# Designing a Nanobody Interface on a Phage Tail Assembly Protein

The target is a bacterial phage tail assembly protein, possibly one domain of it. The binder is a nanobody, a single antibody domain that usually grips its target with three loops, CDR1 to CDR3. Residues in both chains are numbered sequentially from the first one shown.

Target sequence: MEIKLSKEIEFEGKKYAELAIDLDELTGRDLVDAGVEASAITGRPVTDIDKTYQTCVAAKAAKVPPDMLFTLPARDFAKITSRVQNFLLSD

Starting design: DVQLVESGGGLVQPGGSLRLSCAASESISGISLLAWYRQGPGEQRELVAVINNKGNAAYADSVKGRFTISRDNAKNMVYLLMSNLRPEDTAVYYCNRHEISPWGQGTQVTVSS

Here is the predicted structure of the unmutated complex.
């Protein structure tokens, strides 16, 4: 899916106006690895409803660092993490 | 993009230890997540260990308790201390920044009696 950001953001010298988040291209390995990465951020085990986990999953799909996603406007961040949650929990 | 160069691999016996090193071409102090991955023959590359810029580390279940990731921001180095090595740890090991940096050539670790 492609998500148009509510405003252009700059992260580490690169500008973003939209993100391509291709969740269907991820493997089970990607989801497991995202959990390990999110645990390093939170300092605790994570679950499918943790925003940090959802952020790490989205980051893998978008091929950006999770730190970039944490800098997004709150509405954009909420939209992205909600879609990841739906992907993980819905059939 | 920061270049990451892996070294320190080799042939070890089961139960042995190795320390892998990852040298960065630029400062890593601003990079939040740095990680070690491994890839066995015909397998998908898998995350082994990750460390954030505050020193918090996390590990894949397969290596938890045996491997230790660390980073030295002053030296632009990331390390993986591998202990109690098993034949299933045999792989090419890679250092990367959340899979978005170019992959290096990796360093081969072979655990065999």
């Amino acid at each position: 899916m492609e998500i148009k950001l509510s405003k252009e953001i700059e992260f580490e010298g690169k500008k973003y106006a939209e993100l391509a988040i291709d969740l269907d291209e991820l493997t089970g390995r990607d989801l497991v690895d995202a959990g390990v990465e999110a645990s390093a951020i939170t300092g605790r085990p994570v679950t499918d409803i943790d925003k940090t986990y959802q952020t790490c999953v989205a980051a893998k799909a978008a091929k950006v660092p999770p730190d970039m996603l944490f800098t997004l406007p709150a509405r954009d961040f909420a939209k992205i993490t909600s879609r990841v949650q739906n992907f993980l929990l819905s059939d | 993009d920061v270049q990451l160069v892996e070294s320190g691999g080799g042939l070890v016996q089961p139960g042995g230890s190795l320390r892998l090193s990852c040298a960065a071409s630029e400062s890593i102090s601003g990079i939040s997540l740095l990680a070690w991955y491994r890839q066995g023959p015909g397998e998908q590359r898998e995350l082994v260990a990750v460390i954030n810029n505050k020193g918090n580390a996390a590990y894949a279940d397969s290596v938890k308790g045996r491997f230790t990731i660390s980073r030295d921001n002053a030296k632009n180095m990331v390390y993986l201390l591998m202990s109690n090595l098993r034949p299933e740890d045999t792989a090419v090991y890679y250092c990367n920044r959340h899979e978005i940096s170019p992959w290096g050539q990796g360093t081969q670790v072979t655990v065999s009696s």

Everything below is computed, not measured: the structures are models, and each verdict comes from a model's judgment of the interface, not an assay. Whether any of these designs really binds is unknown.

In the starting model, the nanobody sat across two helical stretches of the target and the loop before the second. From CDR1, Ser32 hydrogen-bonded to target Asp67, and Leu33 packed against Ile41 and Pro66. In the framework, Leu47 rested on Asp33 and Val36, while Glu46 formed a salt bridge with Arg29. CDR2 covered the helix around Ala40: Val50 and Ala58 packed there, and the Asn52 side chain hydrogen-bonded to the Ala40 backbone. In CDR3, Arg97 paired with Glu12, His98 hydrogen-bonded to Glu37, Glu99 paired with Lys60 but lay near several target acids, and Ile100 packed against Pro65.

## 1. G30N, L33K and N56Y

The first trial combined G30N and L33K in CDR1 with N56Y in CDR2. Together they were predicted to destabilize the complex strongly, so the starting design remained the reference. Leu33 had been packed against target Ile41 and Pro66, while Gly30 and Asn56 had only light contacts, near Glu12 and near Ala40 and Ile41. The model of the mutant was too uncertain to supply new contacts. Placing a charged lysine against a greasy patch is a plausible cost, but the trial could not separate the three mutations.

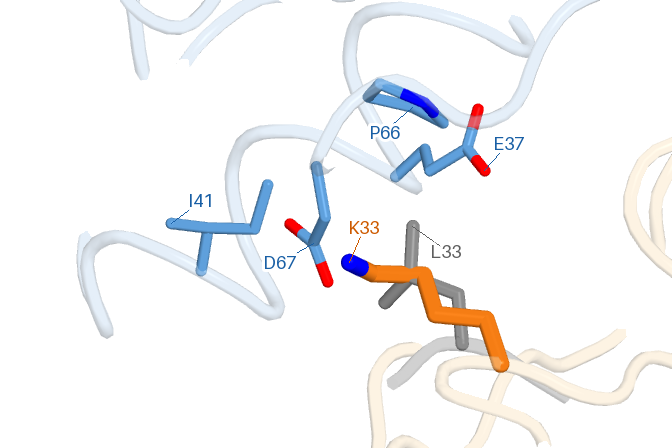
L33K in CDR1, with the old side chain gray, the new one orange, and target residues Glu37, Ile41, Pro66 and Asp67 blue. Here and below, any dashes link polar atoms that lie close in one sampled model; the text follows the consensus of the predictions, so the two can differ.

## 2. S32T and N52S

This trial paired S32T in CDR1 with N52S in CDR2. The pair was predicted to stabilize the complex by a large margin and became the new reference. Thr32 kept the side-chain hydrogen bond to target Asp67, added one from its backbone, and packed against Ile41. Ser52 kept its side-chain hydrogen bond to the Ala40 backbone and now packed against Ala40 too. Nearby, Asn56 settled against Ala40 and Gly43. Threonine's extra methyl group probably suited Ile41, though the two mutations' shares are unknown.

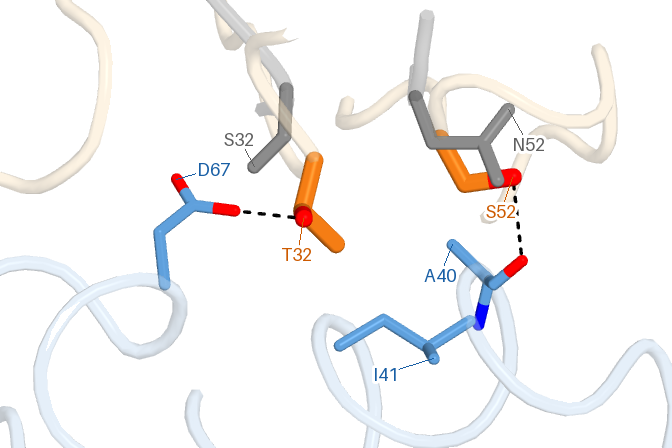
S32T and N52S beside target residues Ala40, Ile41 and Asp67.

## 3. N56S and A58G

Two CDR2 side chains were trimmed here, by N56S and A58G. Predicted affinity was essentially unchanged, and the reference stayed as it was. Asn56 had hydrogen-bonded to the Ala40 backbone and packed against Ala40 and Gly43; Ser56 kept the hydrogen bond and the Ala40 contact but lost Gly43. Ala58 had packed against Val36, which Gly58 only grazed. Serine is small and polar like asparagine, which may be why so little was lost.

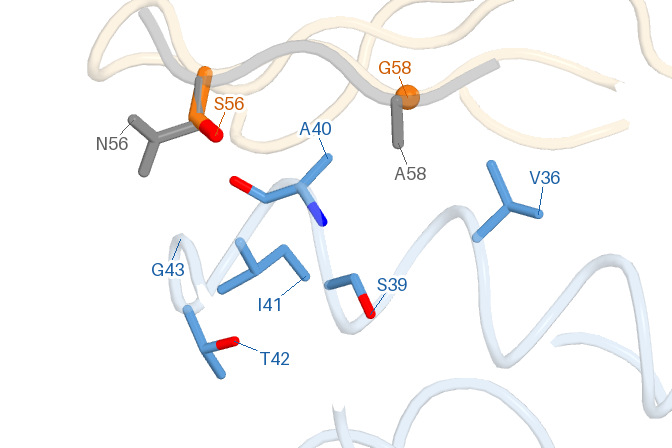
N56S and A58G near target residues Val36, Ser39, Ala40, Ile41, Thr42 and Gly43.

## 4. N56I and R97H

N56I in CDR2 was joined by R97H in CDR3. The double mutant was expected to be a much weaker binder, and the reference was kept. Ile56 still packed against target Ala40 and Gly43 but lost asparagine's hydrogen bond to the Ala40 backbone. Arg97 had held salt bridges with Glu12 and Asp67 and packed against Pro65; His97 only brushed Pro65. Losing a firm positive charge beside two acids probably hurt, but the damage cannot be assigned to either mutation alone.

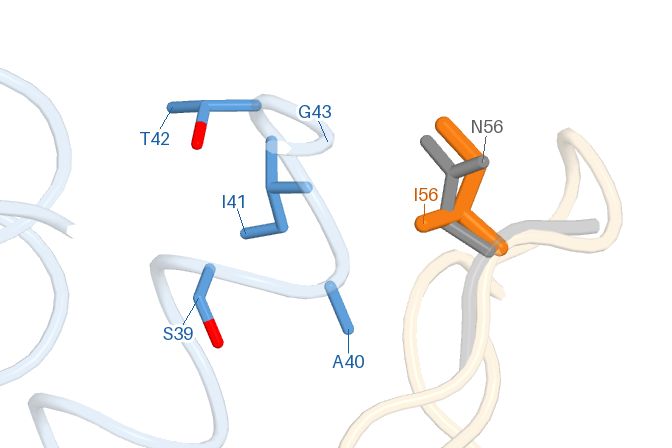
N56I near target residues Ser39, Ala40, Ile41, Thr42 and Gly43.

## 5. L33M

A single CDR1 mutation, L33M, was computed to be neither favorable nor unfavorable, and the reference did not change. Leu33 had packed against target Glu37 and Ile41. Met33 held both contacts and reached Pro66 as well, while small shifts occurred around Val50, Ser52 and His98. Leucine and methionine are both nonpolar and similar in size, so the near-tie is unsurprising.

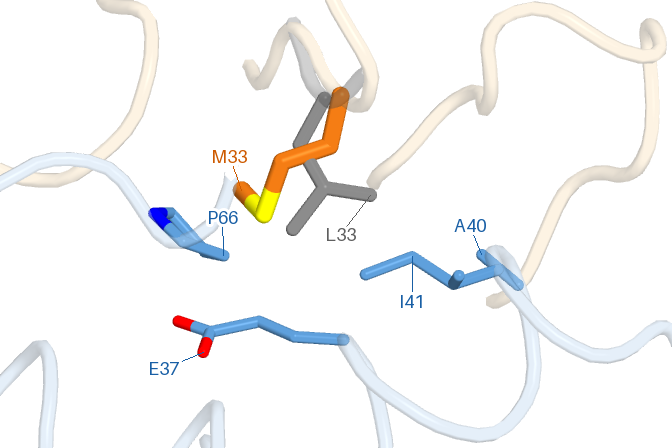
L33M beside target residues Glu37, Ala40, Ile41 and Pro66.

## 6. T32R

With T32R in CDR1, predicted affinity fell, and the reference was retained. Thr32 had packed against target Ile41 and hydrogen-bonded to Asp67 through both its backbone and its side chain. Arg32 kept the backbone hydrogen bond, formed a salt bridge with Asp67, and packed against Ile41 and Phe70. On paper that looks like a gain, so the contacts do not explain the result. It is a useful warning that an added salt bridge does not guarantee a better prediction.

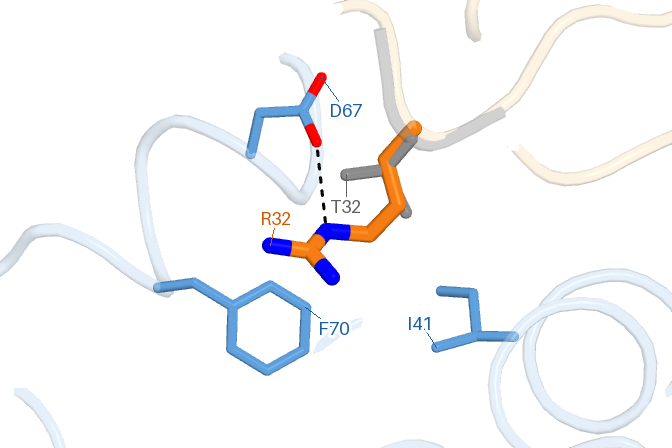
T32R beside target residues Ile41, Asp67 and Phe70.

## 7. T32D, A58K and Y59H

T32D in CDR1 was combined with A58K and Y59H in CDR2. The trio was predicted to destabilize the complex severely, leaving the reference in place. Asp32 kept its backbone hydrogen bond to target Asp67 but lost the side-chain one and the Ile41 packing, and it set two negative charges close together. Lys58 spread over Val36, Ser39 and Ala40, while His59 lost the slight contact Tyr59 had made with Val36. Repulsion at Asp67 is a likely contributor, though not an isolated one.

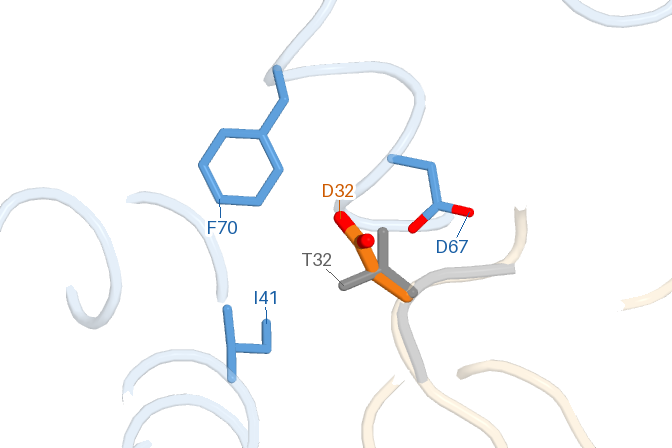
T32D beside target residues Ile41, Asp67 and Phe70.

## 8. I100N

The CDR3 mutation I100N, made alone, was predicted to stabilize the complex, a plain improvement that made it the new reference. Ile100 had packed against target Val64 and Pro65; Asn100 moved to Lys63. His98 took up packing against Val64 and Pro65, though it gave up its hydrogen bond to Glu37. A polar side chain probably sits more comfortably than isoleucine beside a charged lysine, and the surrounding nonpolar contacts were not abandoned.

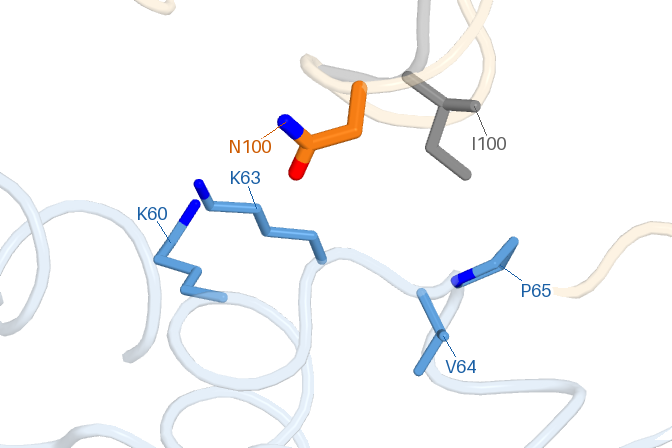
I100N near target residues Lys60, Lys63, Val64 and Pro65.

## 9. A57I

A57I, in CDR2, was computed to be unfavorable, and the reference carried on unchanged. Ala57 had only grazed target Ala40, and Ile57 did no more. Elsewhere, Ser52 lost its packing against Ala40, while His98 gained contacts with Ala59 and Pro66. These mixed changes do not clearly explain the drop; all that can be said is that the larger side chain gained no useful contact of its own.

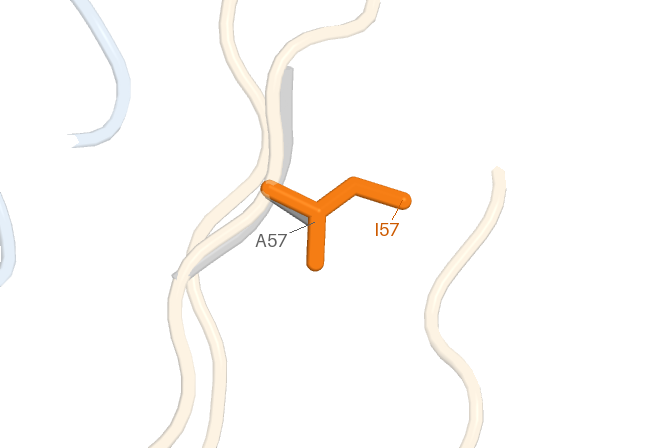
A57I in CDR2, where no target residue lies close enough to be drawn.

## 10. N56L, Y59Q and H98L

N56L and Y59Q in CDR2 were tried together with H98L in CDR3. The combination was expected to be a far weaker binder, and the reference held. Leu56 kept its packing against target Ala40 but lost Gly43, and Gln59 touched Val36 as lightly as Tyr59 had. His98 had hydrogen-bonded to the Val64 backbone and packed against Val64 and Pro65; Leu98 turned to Glu37 and Pro66 instead. Asn100 also lost Lys63. Leucine cannot replace histidine's side-chain hydrogen bond, but which mutation did the harm is unresolved.

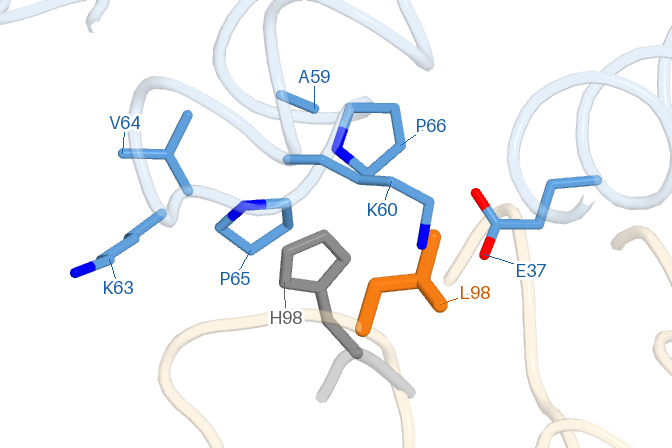
H98L near target residues Glu37, Ala59, Lys60, Lys63, Val64, Pro65 and Pro66.

## 11. H98N

H98N tested that CDR3 position alone. Predicted affinity barely moved, and the reference was kept. His98's hydrogen bond to the target's Val64 backbone disappeared, as did its packing against Val64 and Pro65; Asn98 merely skimmed Pro65. Arg97, however, gained packing against Pro65, which may have compensated in part. The histidine contacts therefore look dispensable in the model.

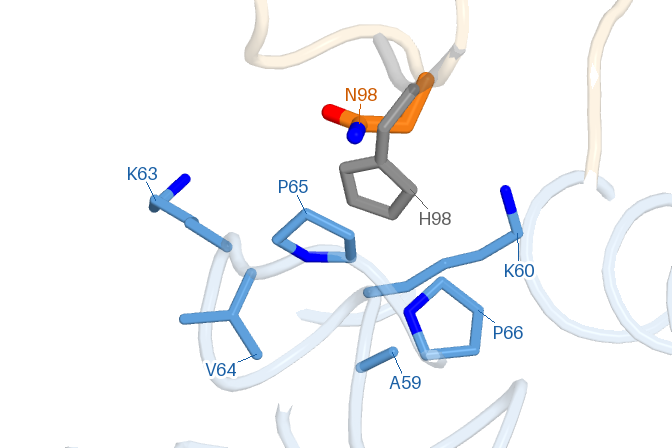
H98N near target residues Ala59, Lys60, Lys63, Val64, Pro65 and Pro66.

## 12. R97Y

In CDR3, R97Y was expected to be a weaker binder, so the reference stood. Arg97 had formed salt bridges with target Glu12 and Asp67. Tyr97 retained only a light touch on Glu12. The likely reason is charge: tyrosine is large and aromatic, but it carries no positive charge to balance the two acids. Because this mutation was made alone, it is clearer evidence for Arg97 than the double mutant of trial 4.

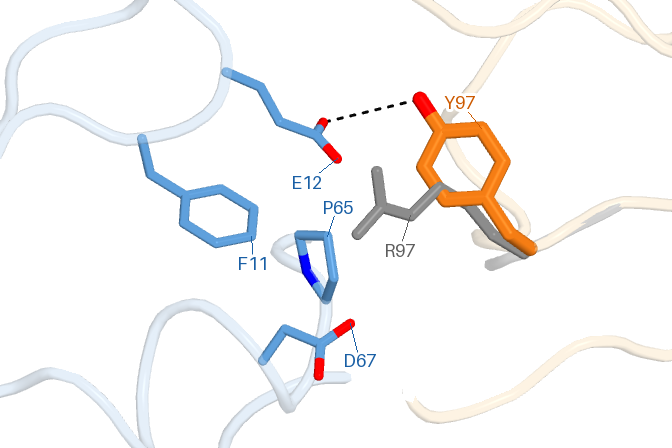
R97Y near target residues Phe11, Glu12, Pro65 and Asp67.

## 13. A57P

A57P returned to the CDR2 position of trial 9. It was predicted to leave the complex about as stable as before, and the reference was not replaced. Pro57 grazed target Ala40 just as Ala57 had. Asn56 gained a side-chain hydrogen bond to the Ala40 backbone, while Val50 lost packing against Ala40 and His98 lost its hydrogen bond to the Val64 backbone. These gains and losses may roughly have cancelled.

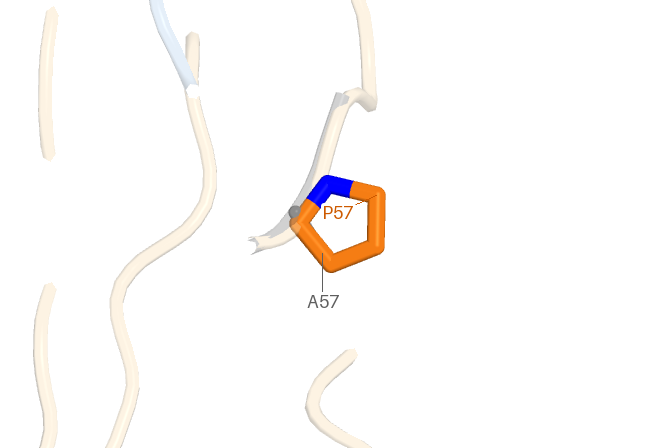
A57P in CDR2, where no target residue lies close enough to be drawn.

## 14. T32L, H98D and N100Y

T32L in CDR1 was combined with H98D and N100Y in CDR3. Together they produced no real change in predicted affinity, and the reference remained. Leu32 lost threonine's side-chain hydrogen bond to target Asp67 but kept the backbone one, and it packed against Ile41, Asp67 and Phe70. Asp98 only skimmed Pro65. Tyr100 packed against Lys60 and Lys63 and hydrogen-bonded to the Lys60 backbone. Contacts were both won and lost, so a benefit from one mutation could be hidden by a cost from another.

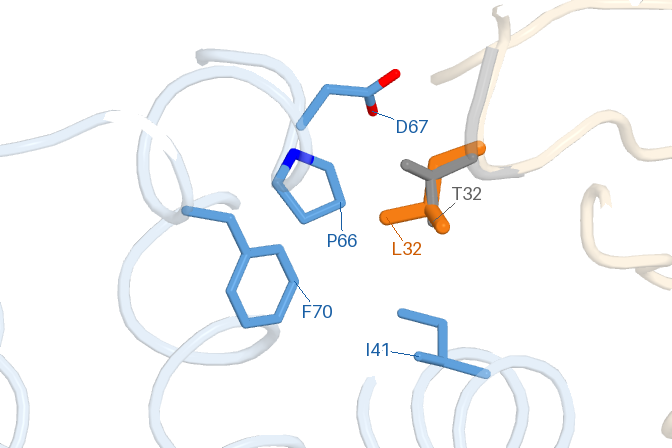
T32L beside target residues Ile41, Pro66, Asp67 and Phe70.

## 15. I31F, S52T and N56L

I31F in CDR1 was joined by S52T and N56L in CDR2. The three were predicted to destabilize the complex strongly, and the reference survived. Phe31 lost Ile31's faint contact with target Asp67. Thr52 packed against Ala40 and Ile41 but lost serine's hydrogen bond to the Ala40 backbone, and Leu56 made only light contacts where Asn56 had packed. Thr32 also shifted, losing its backbone hydrogen bond to Asp67. Poorer polar contact around Ala40 is a reasonable suspect, but the mutations were not separated.

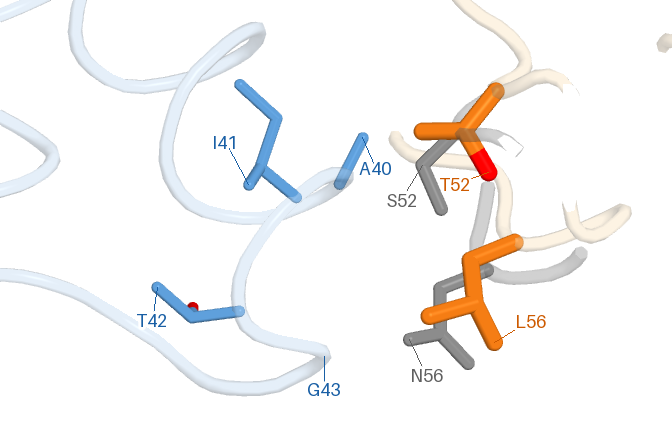
S52T and N56L near target residues Ala40, Ile41, Thr42 and Gly43.

## 16. T32L, L34M and S101G

T32L and L34M in CDR1 were combined with S101G in CDR3. Predicted affinity plainly increased, and this design became the reference. Leu32 again gave up the side-chain hydrogen bond to target Asp67, kept the backbone one, and packed against Ile41, Asp67 and Phe70. Positions 34 and 101 had no steady target contact before or after. Arg97 regained Pro65, while His98 lost its contacts with Val64. Leucine's nonpolar surface may suit Ile41 and Phe70, but trial 14 carried the same mutation without a gain, so the credit stays shared.

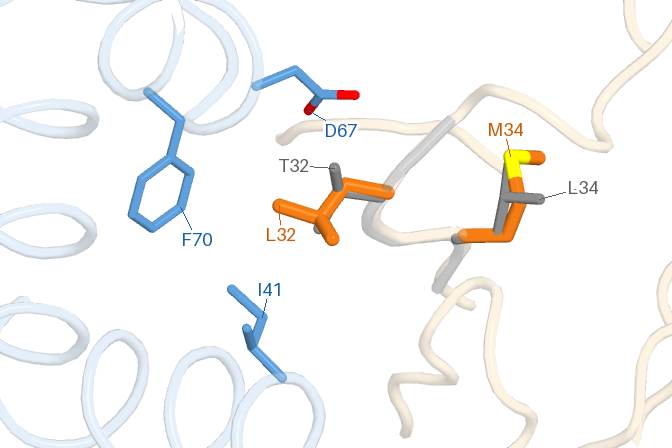
T32L and L34M near target residues Ile41, Asp67 and Phe70.

## The final design and what this target wants

The design from trial 16 was the overall best, and was predicted to be a far stronger binder than the starting design. It differs from the start by S32L, L34M, N52S, I100N and S101G.

Final design: DVQLVESGGGLVQPGGSLRLSCAASESISGILLMAWYRQGPGEQRELVAVISNKGNAAYADSVKGRFTISRDNAKNMVYLLMSNLRPEDTAVYYCNRHENGPWGQGTQVTVSS

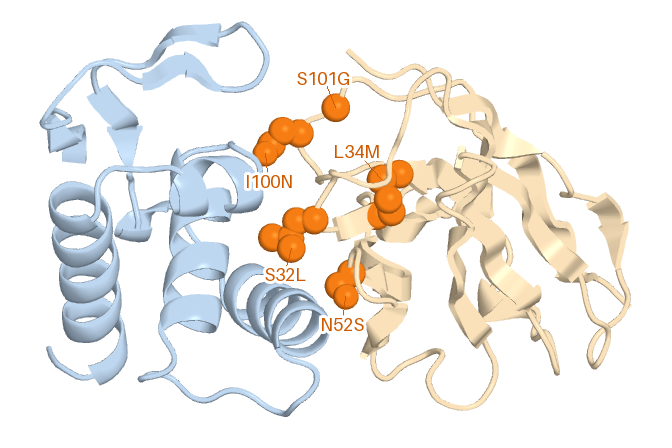
The whole final complex, with the target pale blue, the binder pale orange, and the side chains that differ from the start shown as orange spheres.

The clearest lesson concerns binder position 97. The predictions favor arginine there, facing target Glu12 and Asp67: tyrosine alone weakened the prediction, and histidine appeared in a much weaker pair. Position 100 is the other well-isolated case, where asparagine beside Lys63 was preferred to isoleucine.

At position 32, the predictions favor a modest side chain that can lie against Ile41 while the backbone bonds to Asp67. Threonine and leucine both appeared in improved designs, though always with other mutations. Arginine was unfavorable alone despite its salt bridge, and aspartate belonged to a poor trio. Position 33 wants a nonpolar side chain against Glu37 and Ile41; leucine and methionine were nearly equivalent, while lysine appeared only in a failed combination.

Around target Ala40, small polar residues looked safest. Ser52 kept its hydrogen bond to the Ala40 backbone in the final model, and position 56 tolerated asparagine or serine. Tyrosine, isoleucine and leucine at 56 occurred only in much weaker combinations, which is suggestive but not proof. Position 57 accepted proline but not isoleucine, for reasons the contacts leave unclear.

Position 98 is more forgiving: asparagine matched histidine, so its contacts need not be defended at all costs. Overall, the predictions favor keeping positive charge near Glu12 and Asp67, nonpolar surface near Ile41, and compact polar groups near Ala40. They advise against placing negative charge beside Asp67, or trusting any single new contact to improve the whole.